# Mutating a minibinder against a RusA-like resolvase

An arginine on a loop of the target, a RusA-like resolvase, showed both sides of its chemistry in the starting complex: it paired with two acidic binder residues while resting against an isoleucine and a phenylalanine. The binder was a helical protein of 86 residues.

Target sequence: MTGRMIHTFVPGTPVPQGSVDVYRGRVVSVKPPLKAWRNRIRKATLERHEGEPLDGPLTVALAFQLAPPQRPRWPLPAVKPDLDKLIRSVLDSLSTVKHKGAVVSPGVITDDARIVHITAAKAYHGTPGVMITITQTGEPAHA

Starting binder: SELERKIRELRRLLSKDRYDDEDVLRILYTLIEVSDLMVEEGIITEDEADAIFEEQQAIAEQAYDQEEYRRFVRSVREVLRELLSR

This is the structural model for those sequences.
């Protein structure tokens, strides 16, 4: 009777939200590796969810698994990529995208504005990827 | 002309059977080059070039499968046709 939940592991090297290229005075924001990573997240989460996007208060937990270097300086990846940029790329992949009022890209959540709590960590692991848990809590105030 | 050569390059990129994100990026860079040359020749203004690119990039960012890639490609092809009619 409490909320709905999505729980899945998305394999692949996590790609952070990065800077843009500037070419002849124009900002180029398309980045093929980032776009591919976001599509993997979108597909994997949609496979674990049927029906309408989650449209209530959300808790999101992200556990990033990064491939260790040969000689890591620390047992934890206190190095690039920045955790906040890894979080951003995942959250952008979860949302339904609209253009001129029409859904152009389906997502498992209506809008990342629904997220009221995030926990996130990065750690070294032999299998790169991200474990994603999304939990909808509570009912709308007006039913 | 250099403009004519870049237009031929863009047409070639827009004529593939299948597309991927690298194709999308290549199309966007070539569109910048074509529109930049059109600005230099006075065919379009800098503001028009900016508006064209922003709209096409927004479409490109949302293309993930072949149908969506083809929609993006059709959009660029339509823009090119309009520009060449001036």
């Amino acid at each position: 009777m409490t909320g709905r939940m999505i729980h899945t592991f998305v394999p692949g090297t996590p790609v952070p939200q990065g800077s843009v290229d500037v070419y002849r005075g124009r900002v180029v924001s398309v980045k093929p590796p980032l776009k591919a990573w976001r599509n993997r997240i979108r597909k994997a989460t949609l496979e674990r969810h049927e029906g309408e996007p989650l449209d209530g208060p959300l808790t999101v937990a992200l556990a990033f698994q990064l491939a260790p270097p040969q000689r890591p300086r620390w047992p934890l990846p206190a190095v690039k990529p920045d955790l906040d940029k890894l979080i951003r790329s995942v959250l952008d992949s979860l949302s339904t995208v609209k253009h001129k009022g029409a859904v152009v890209s389906p997502g498992v959540i209506t809008d990342d504005a629904r997220i009221v709590h995030i926990t996130a960590a990065k750690a070294y692991h032999g299998t790169p990827g991200v474990m994603i848990t999304i939990t909808q809590t509570g009912e709308p105030a007006h039913a | 002309s250099e403009l004519e050569r870049k237009i031929r390059e863009l047409r070639r990129l827009l004529s593939k059977d299948r597309y991927d994100d690298e194709d999308v990026l290549r199309i966007l860079y070539t569109l910048i080059e074509v529109s930049d040359l059109m600005v230099e020749e006075g065919i379009i203004t800098e503001d028009e070039a900016d508006a064209i690119f922003e709209e096409q990039q927004a479409i490109a960012e949302q293309a993930y499968d072949q149908e969506e890639y083809r929609r993006f490609v059709r959009s660029v092809r339509e823009v090119l046709r309009e520009l060449l009619s001036r």

All structures here were computed, so every effect on binding is a prediction rather than a measurement. Each mutant was made from the parent sequence, meaning the best design up to that point, and its mutations were carried forward only where stated. Residues belong to the binder unless labelled as the target's.

## D36->I + F53->Y + Y64->Q

D36 in helix 2 formed a salt bridge with target R24, F53 in helix 3 lay against target R26 and V28, and loop residue Y64 met target K35 and N39. Predicted binding strength for this mutant seemed far lower than for the parent sequence. It could not be placed reliably on the target, so no contacts were available to explain the loss.

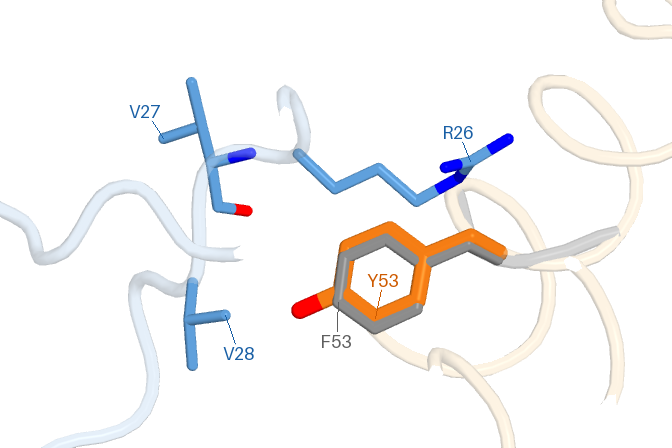
F53->Y laid onto the parent's pose near target R26, V27 and V28, with the old side chain gray, the new one orange and target residues blue. The close-ups each come from a single predicted structure, whose polar contacts are dashed; the text follows the consensus of the predictions, so the two can differ.

## Y69->F

Y69 in helix 4 only grazed target K35. Under Y69->F, the computed affinity hardly moved. Phenylalanine grazed the same lysine, and Y64 picked up target R42. The hydroxyl probably contributed little at this edge of the interface.

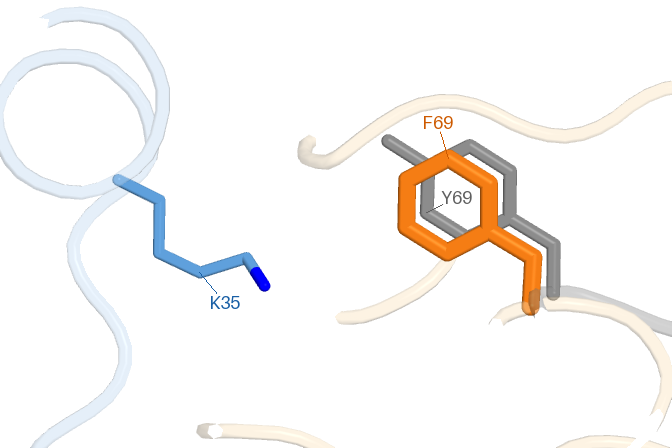
Y69->F beside target K35.

## Q62->Y

Q62 in helix 3 rested on target V104. Mutating it to tyrosine tended to improve modelled binding, and the mutant became the parent sequence. Y62 lay against target V97 and S105, while E61 gained a salt bridge to target R38 and Y64 reached target R42. A broad ring probably covered this valine-rich strand surface better than a flexible amide.

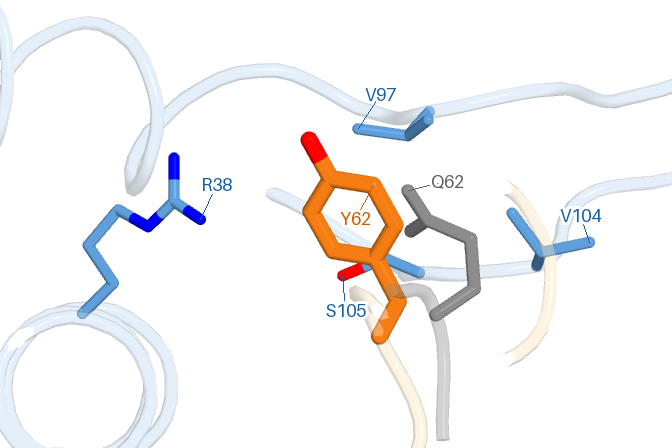
Q62->Y with target R38, V97, V104 and S105.

## Y29->I + Q57->I + Y64->L

Y29 in helix 2 hydrogen-bonded to target D21 and touched target Y23 and V28. Q57 in helix 3 hydrogen-bonded to the target's V27 and S29 backbone and S29 side chain, and Y64 touched target N39 and R42. Predicted binding went down sharply.

I29 kept only target Y23, I57 made no hydrogen bonds, and L25 and L28 lost their target contacts, although L64 still met its neighbours. Isoleucine cannot satisfy exposed backbone groups as an amide can, which may explain part of the loss.

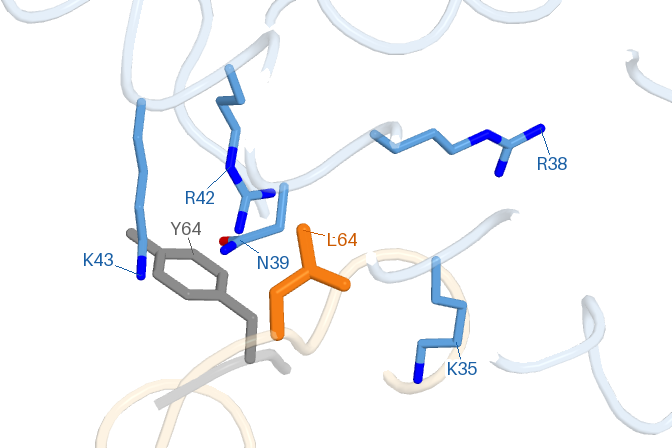
Y64->L among target K35, R38, N39, R42 and K43.

## I32->A + E55->D + E61->K

I32 in helix 2 nestled against target Y23, R24 and R26. In helix 3, E55 paired with target K100, while E61 paired with target R38 and hydrogen-bonded to target S29. The prediction placed this mutant far below the parent sequence. No dependable binding geometry emerged. Lost hydrophobic bulk, a shorter acid and a positive charge beside an arginine could all have contributed.

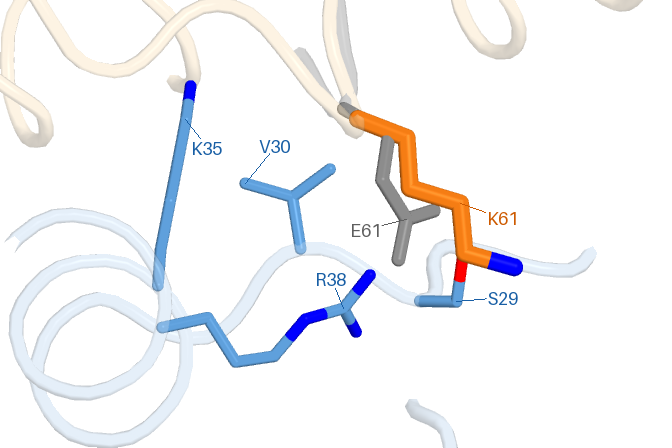
E61->K near target S29, V30, K35 and R38.

## Q57->V + Y62->N + R71->W

Q57 hydrogen-bonded to target V27 and S29, Y62 covered target V97 and S105, and R71 in helix 4 brushed target V104. Modelled binding seemed much weaker than for the parent sequence. V57 and N62 made only glancing contacts, W71 found no stable partner, and E61 lost its bridge to target R38. The smaller side chains probably loosened the hold on the target's loop and strands together.

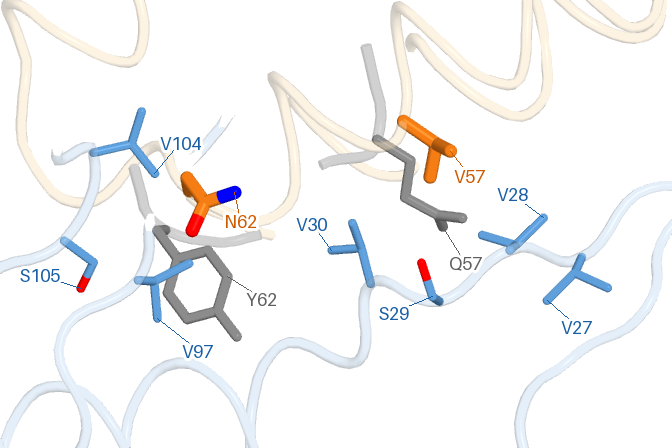
Q57->V and Y62->N with target V27 to V30, V97, V104 and S105.

## Y29->W + D36->V + Y69->E

Y29 contacted target D21, Y23 and V28, D36 paired with target R24, and Y69 skimmed target K35. Under these mutations, the expected affinity moved downward. W29 retained only target Y23, and V36 touched target R24 without pairing with its charge. E69 gained a salt bridge to target K35, apparently too little to offset the polar bonds lost along helix 2.

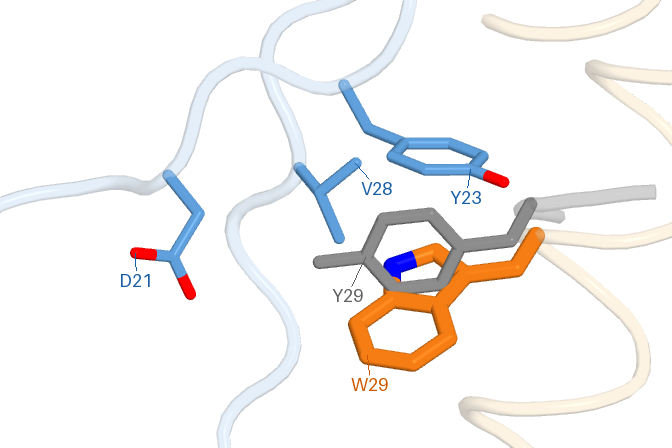
Y29->W beside target D21, Y23 and V28.

## A63->W

A63, in the loop after helix 3, hydrogen-bonded through its backbone to target K35. Tryptophan here was predicted to worsen binding greatly. The backbone bond survived, but neighbouring Y64 lost target R42. The bulky ring may have disturbed the loop, though this small contact change hardly explained so large a drop.

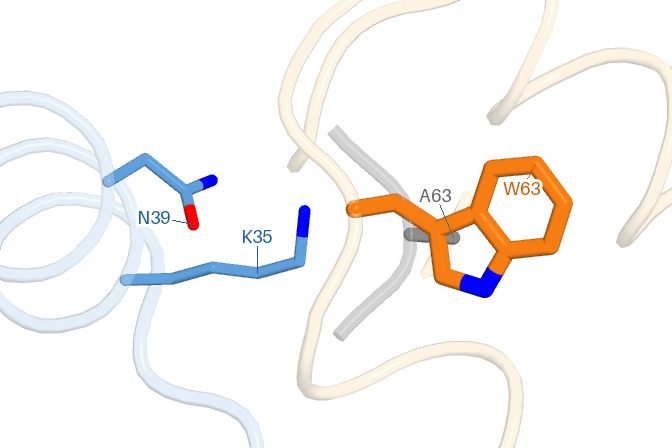
A63->W near target K35 and N39.

## A60->V

A60 in helix 3 lay just within reach of target V30 and K35. With valine there, computed binding went down. The contacts were unchanged and offered no explanation. Valine branches close to the backbone and generally suits helices less well than alanine, which was one possible cause.

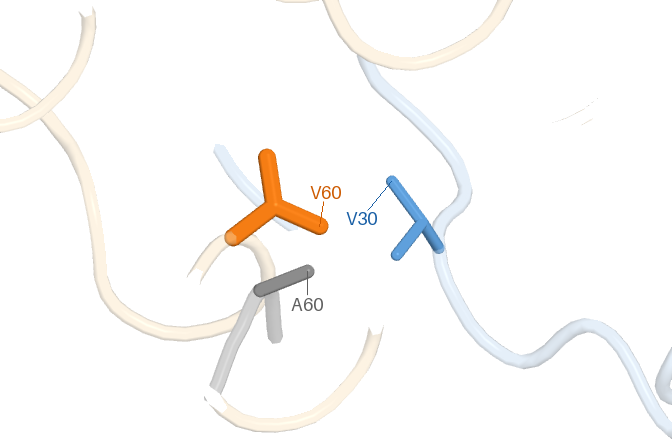
A60->V beside target V30.

## Y29->H + F53->Q + E55->N

Y29 met target D21, Y23 and V28, F53 covered target R26 and V28, and E55 paired with target K100. Modelling ranked the mutant far below the parent sequence and left its position on the target uncertain. Making both neighbours of target V28 smaller and more polar, while also removing a charge, plausibly left too little to hold it.

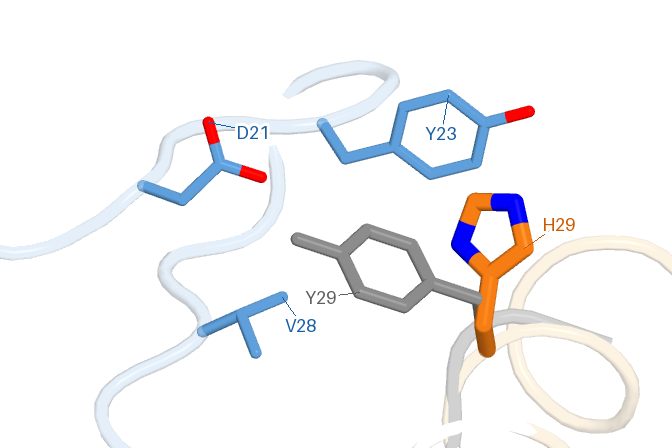
Y29->H laid onto the parent's pose, with target D21, Y23 and V28.

## E22->Y

E22 in helix 2 made only faint contact with target P32. Predicted binding strength for E22->Y seemed higher than for the parent sequence, and the mutation was carried forward. Y22 now settled against that proline. Aromatic faces pair well with proline rings, so tyrosine probably supplied a surface that glutamate lacked.

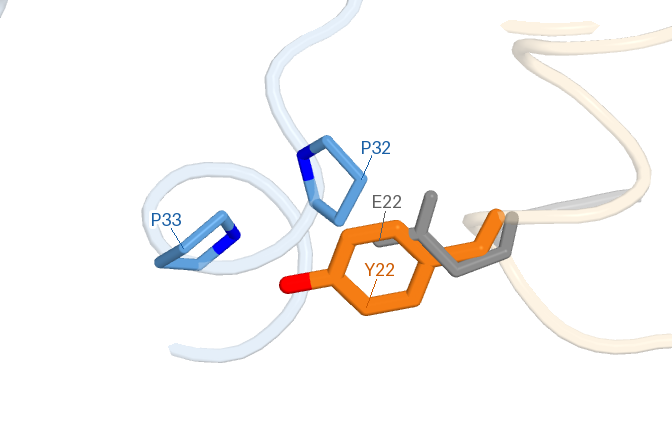
E22->Y next to target P32 and P33.

## F53->N + E55->T + Q57->V

F53 lay on target R26 and V28, E55 bonded to target H99 and K100, and Q57 hydrogen-bonded to target V27 and S29. Under these mutations, the modelled affinity fell steeply. N53 lost target V28, T55 engaged target H99 but gave up the salt bridge, and V57 merely leaned on target V28. L25 and L28 also left target V30. Smaller gains elsewhere apparently could not replace this grip on the target loop.

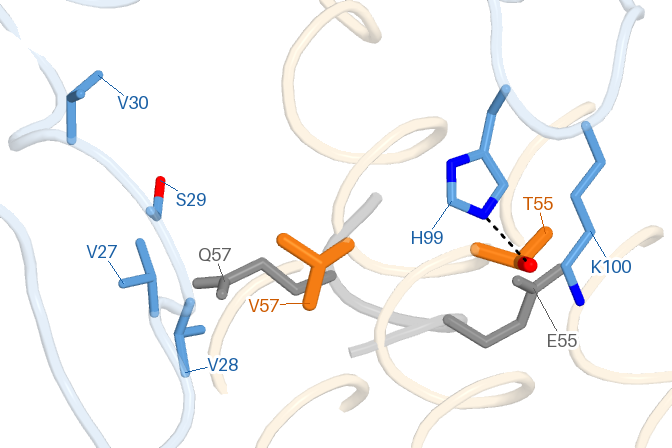
Q57->V and E55->T with target V27 to V30, H99 and K100.

## Y62->A

In the current parent sequence, Y62 spanned target V97, V104 and S105. Trimming it to alanine tended to worsen predicted binding. A62 kept the latter two contacts but lost target V97, and a new bridge from E68 to target R42 did not compensate. Together with Q62->Y, this suggested that reaching target V97 was the ring's main contribution.

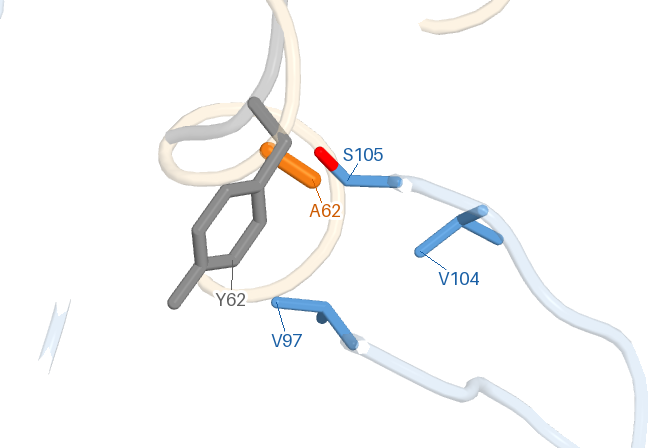
Y62->A with target V97, V104 and S105.

## A49->P + D50->G + Q57->L

In helix 3, A49 grazed target R26, D50 formed a salt bridge with it, and Q57 bonded to target V27 and S29. Expected binding went down by a wide margin. Both bridges to target R26 vanished, including that from E46, and L57 scarcely reached the target loop. Proline and glycine also tend to destabilize helices, so a less stable helix may have compounded the missing bonds.

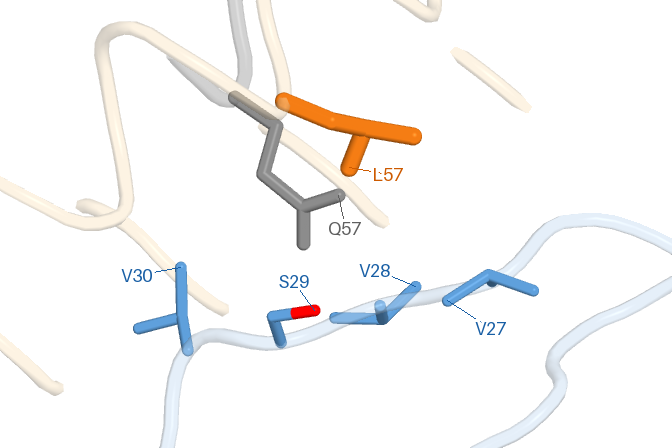
Q57->L alongside target V27, V28, S29 and V30.

## Y22->I + A49->W + D50->Q

Y22 rested on target P32, while A49 bordered target R26 and D50 paired with its charge. The calculation put this mutant far beneath the parent sequence. I22 still touched the proline and W49 lay against the arginine, but Q50 made little contact and Y62 lost target V104. The missing salt bridge and the loss of the ring at 22 were both plausible, inseparable causes.

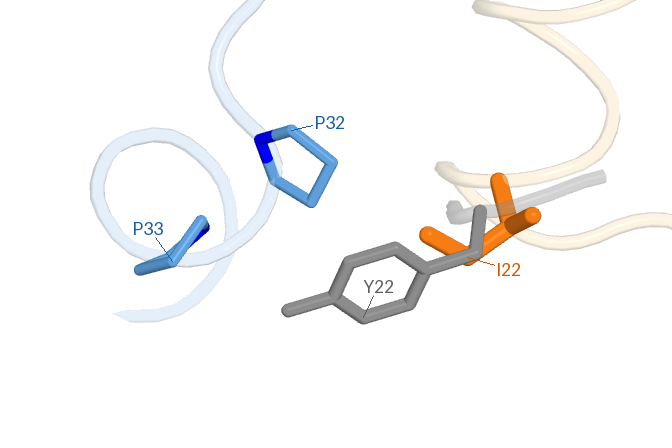
Y22->I next to target P32 and P33.

## D21->W + I32->M + E61->R

The binder's D21, in helix 2, touched target P32 and paired with target K35. I32 fitted against target Y23, R24 and R26, and E61 paired with target R38. Computed binding seemed far weaker than for the parent sequence. The model of the complex was unreliable, but removing two acids and adding a cation probably suited this basic surface poorly.

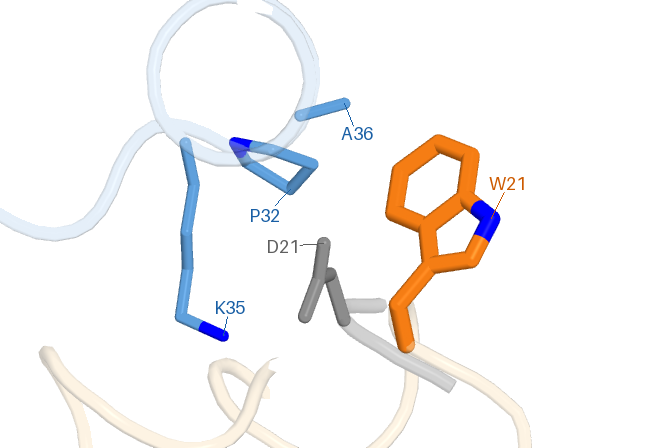
D21->W laid onto the parent's pose, near target P32, K35 and A36.

## Y64->E

Y64 stretched across target K35, N39 and R42. Under Y64->E, the predicted affinity dropped a long way. Glutamate formed a salt bridge with target R42 but gave up the broad contact with the target helix. One exposed charge pair was probably worth much less than the surface the ring had covered, even among basic residues.

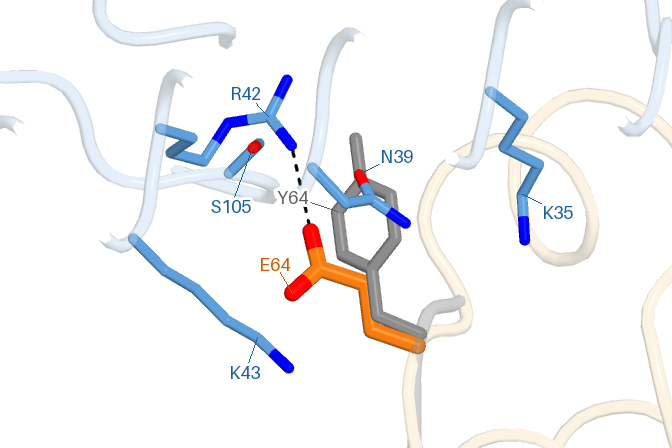
Y64->E with target K35, N39, R42, K43 and S105.

## Q57->N + A58->Y + I59->L

Along helix 3, Q57 hydrogen-bonded to target V27 and S29, A58 touched target H99, and I59 had no consistent partner. The prediction placed this mutant above the parent sequence, and all three mutations were kept.

N57 preserved the hydrogen bonds, Y58 lay on target V97 and bonded to the backbone of target K98, and L59 took over target H99. F53, A60 and E61 gained contacts, while Y62 lost target V104 and S105. Retaining an amide while adding a ring on the strand probably helped, although no mutation was tested alone.

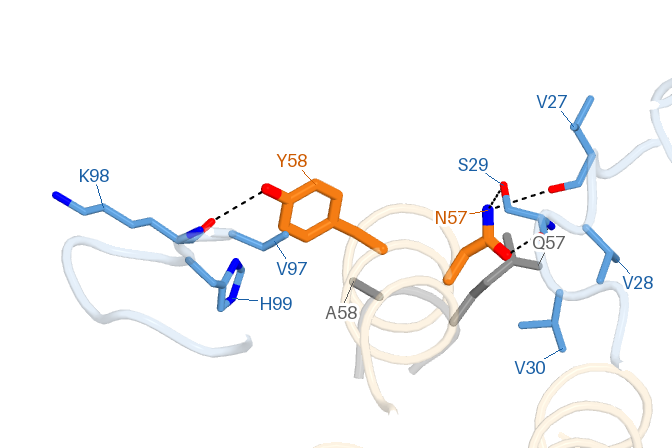
Q57->N and A58->Y with target V27 to V30, V97, K98 and H99.

## The resulting binder

The best design carried E22->Y + Q57->N + A58->Y + I59->L + Q62->Y. It was predicted to bind far better than the starting binder, with a confidently modelled interface.

Final sequence: SELERKIRELRRLLSKDRYDDYDVLRILYTLIEVSDLMVEEGIITEDEADAIFEEQNYLAEYAYDQEEYRRFVRSVREVLRELLSR

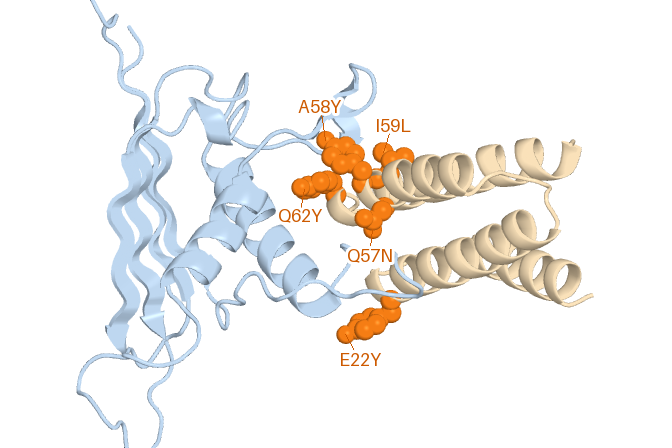
The final complex, with the target pale blue, the binder pale orange and side chains that differ from the start as orange spheres.

## What this target wants from a binder

The predictions favored aromatic rings at three places, each supported by single mutations: position 22 against target P32, position 62 against target V97, and position 64 along the target helix from K35 to R42. Y58 and L59 extended the interface over target V97 to H99, though only as part of a combination.

Along the target loop from Y23 to V30, the favored designs kept a largely hydrophobic face of L25, L28, Y29, I32 and F53, with an amide at 57 to bond to the target backbone. They also kept acids opposite the target's basic residues: D21 for K35, D36 for R24, E46 and D50 for R26, E55 for K100 and E61 for R38. These preferences rested on modelled contacts and combined mutations, so their individual weights remained uncertain.

The predictions argued against enlarging A60 or A63 and against trading the ring at 64 for a charge. Less directly, they disfavored aliphatic residues at 57, helix breakers in helix 3, and positive charges in place of the acids facing this basic surface.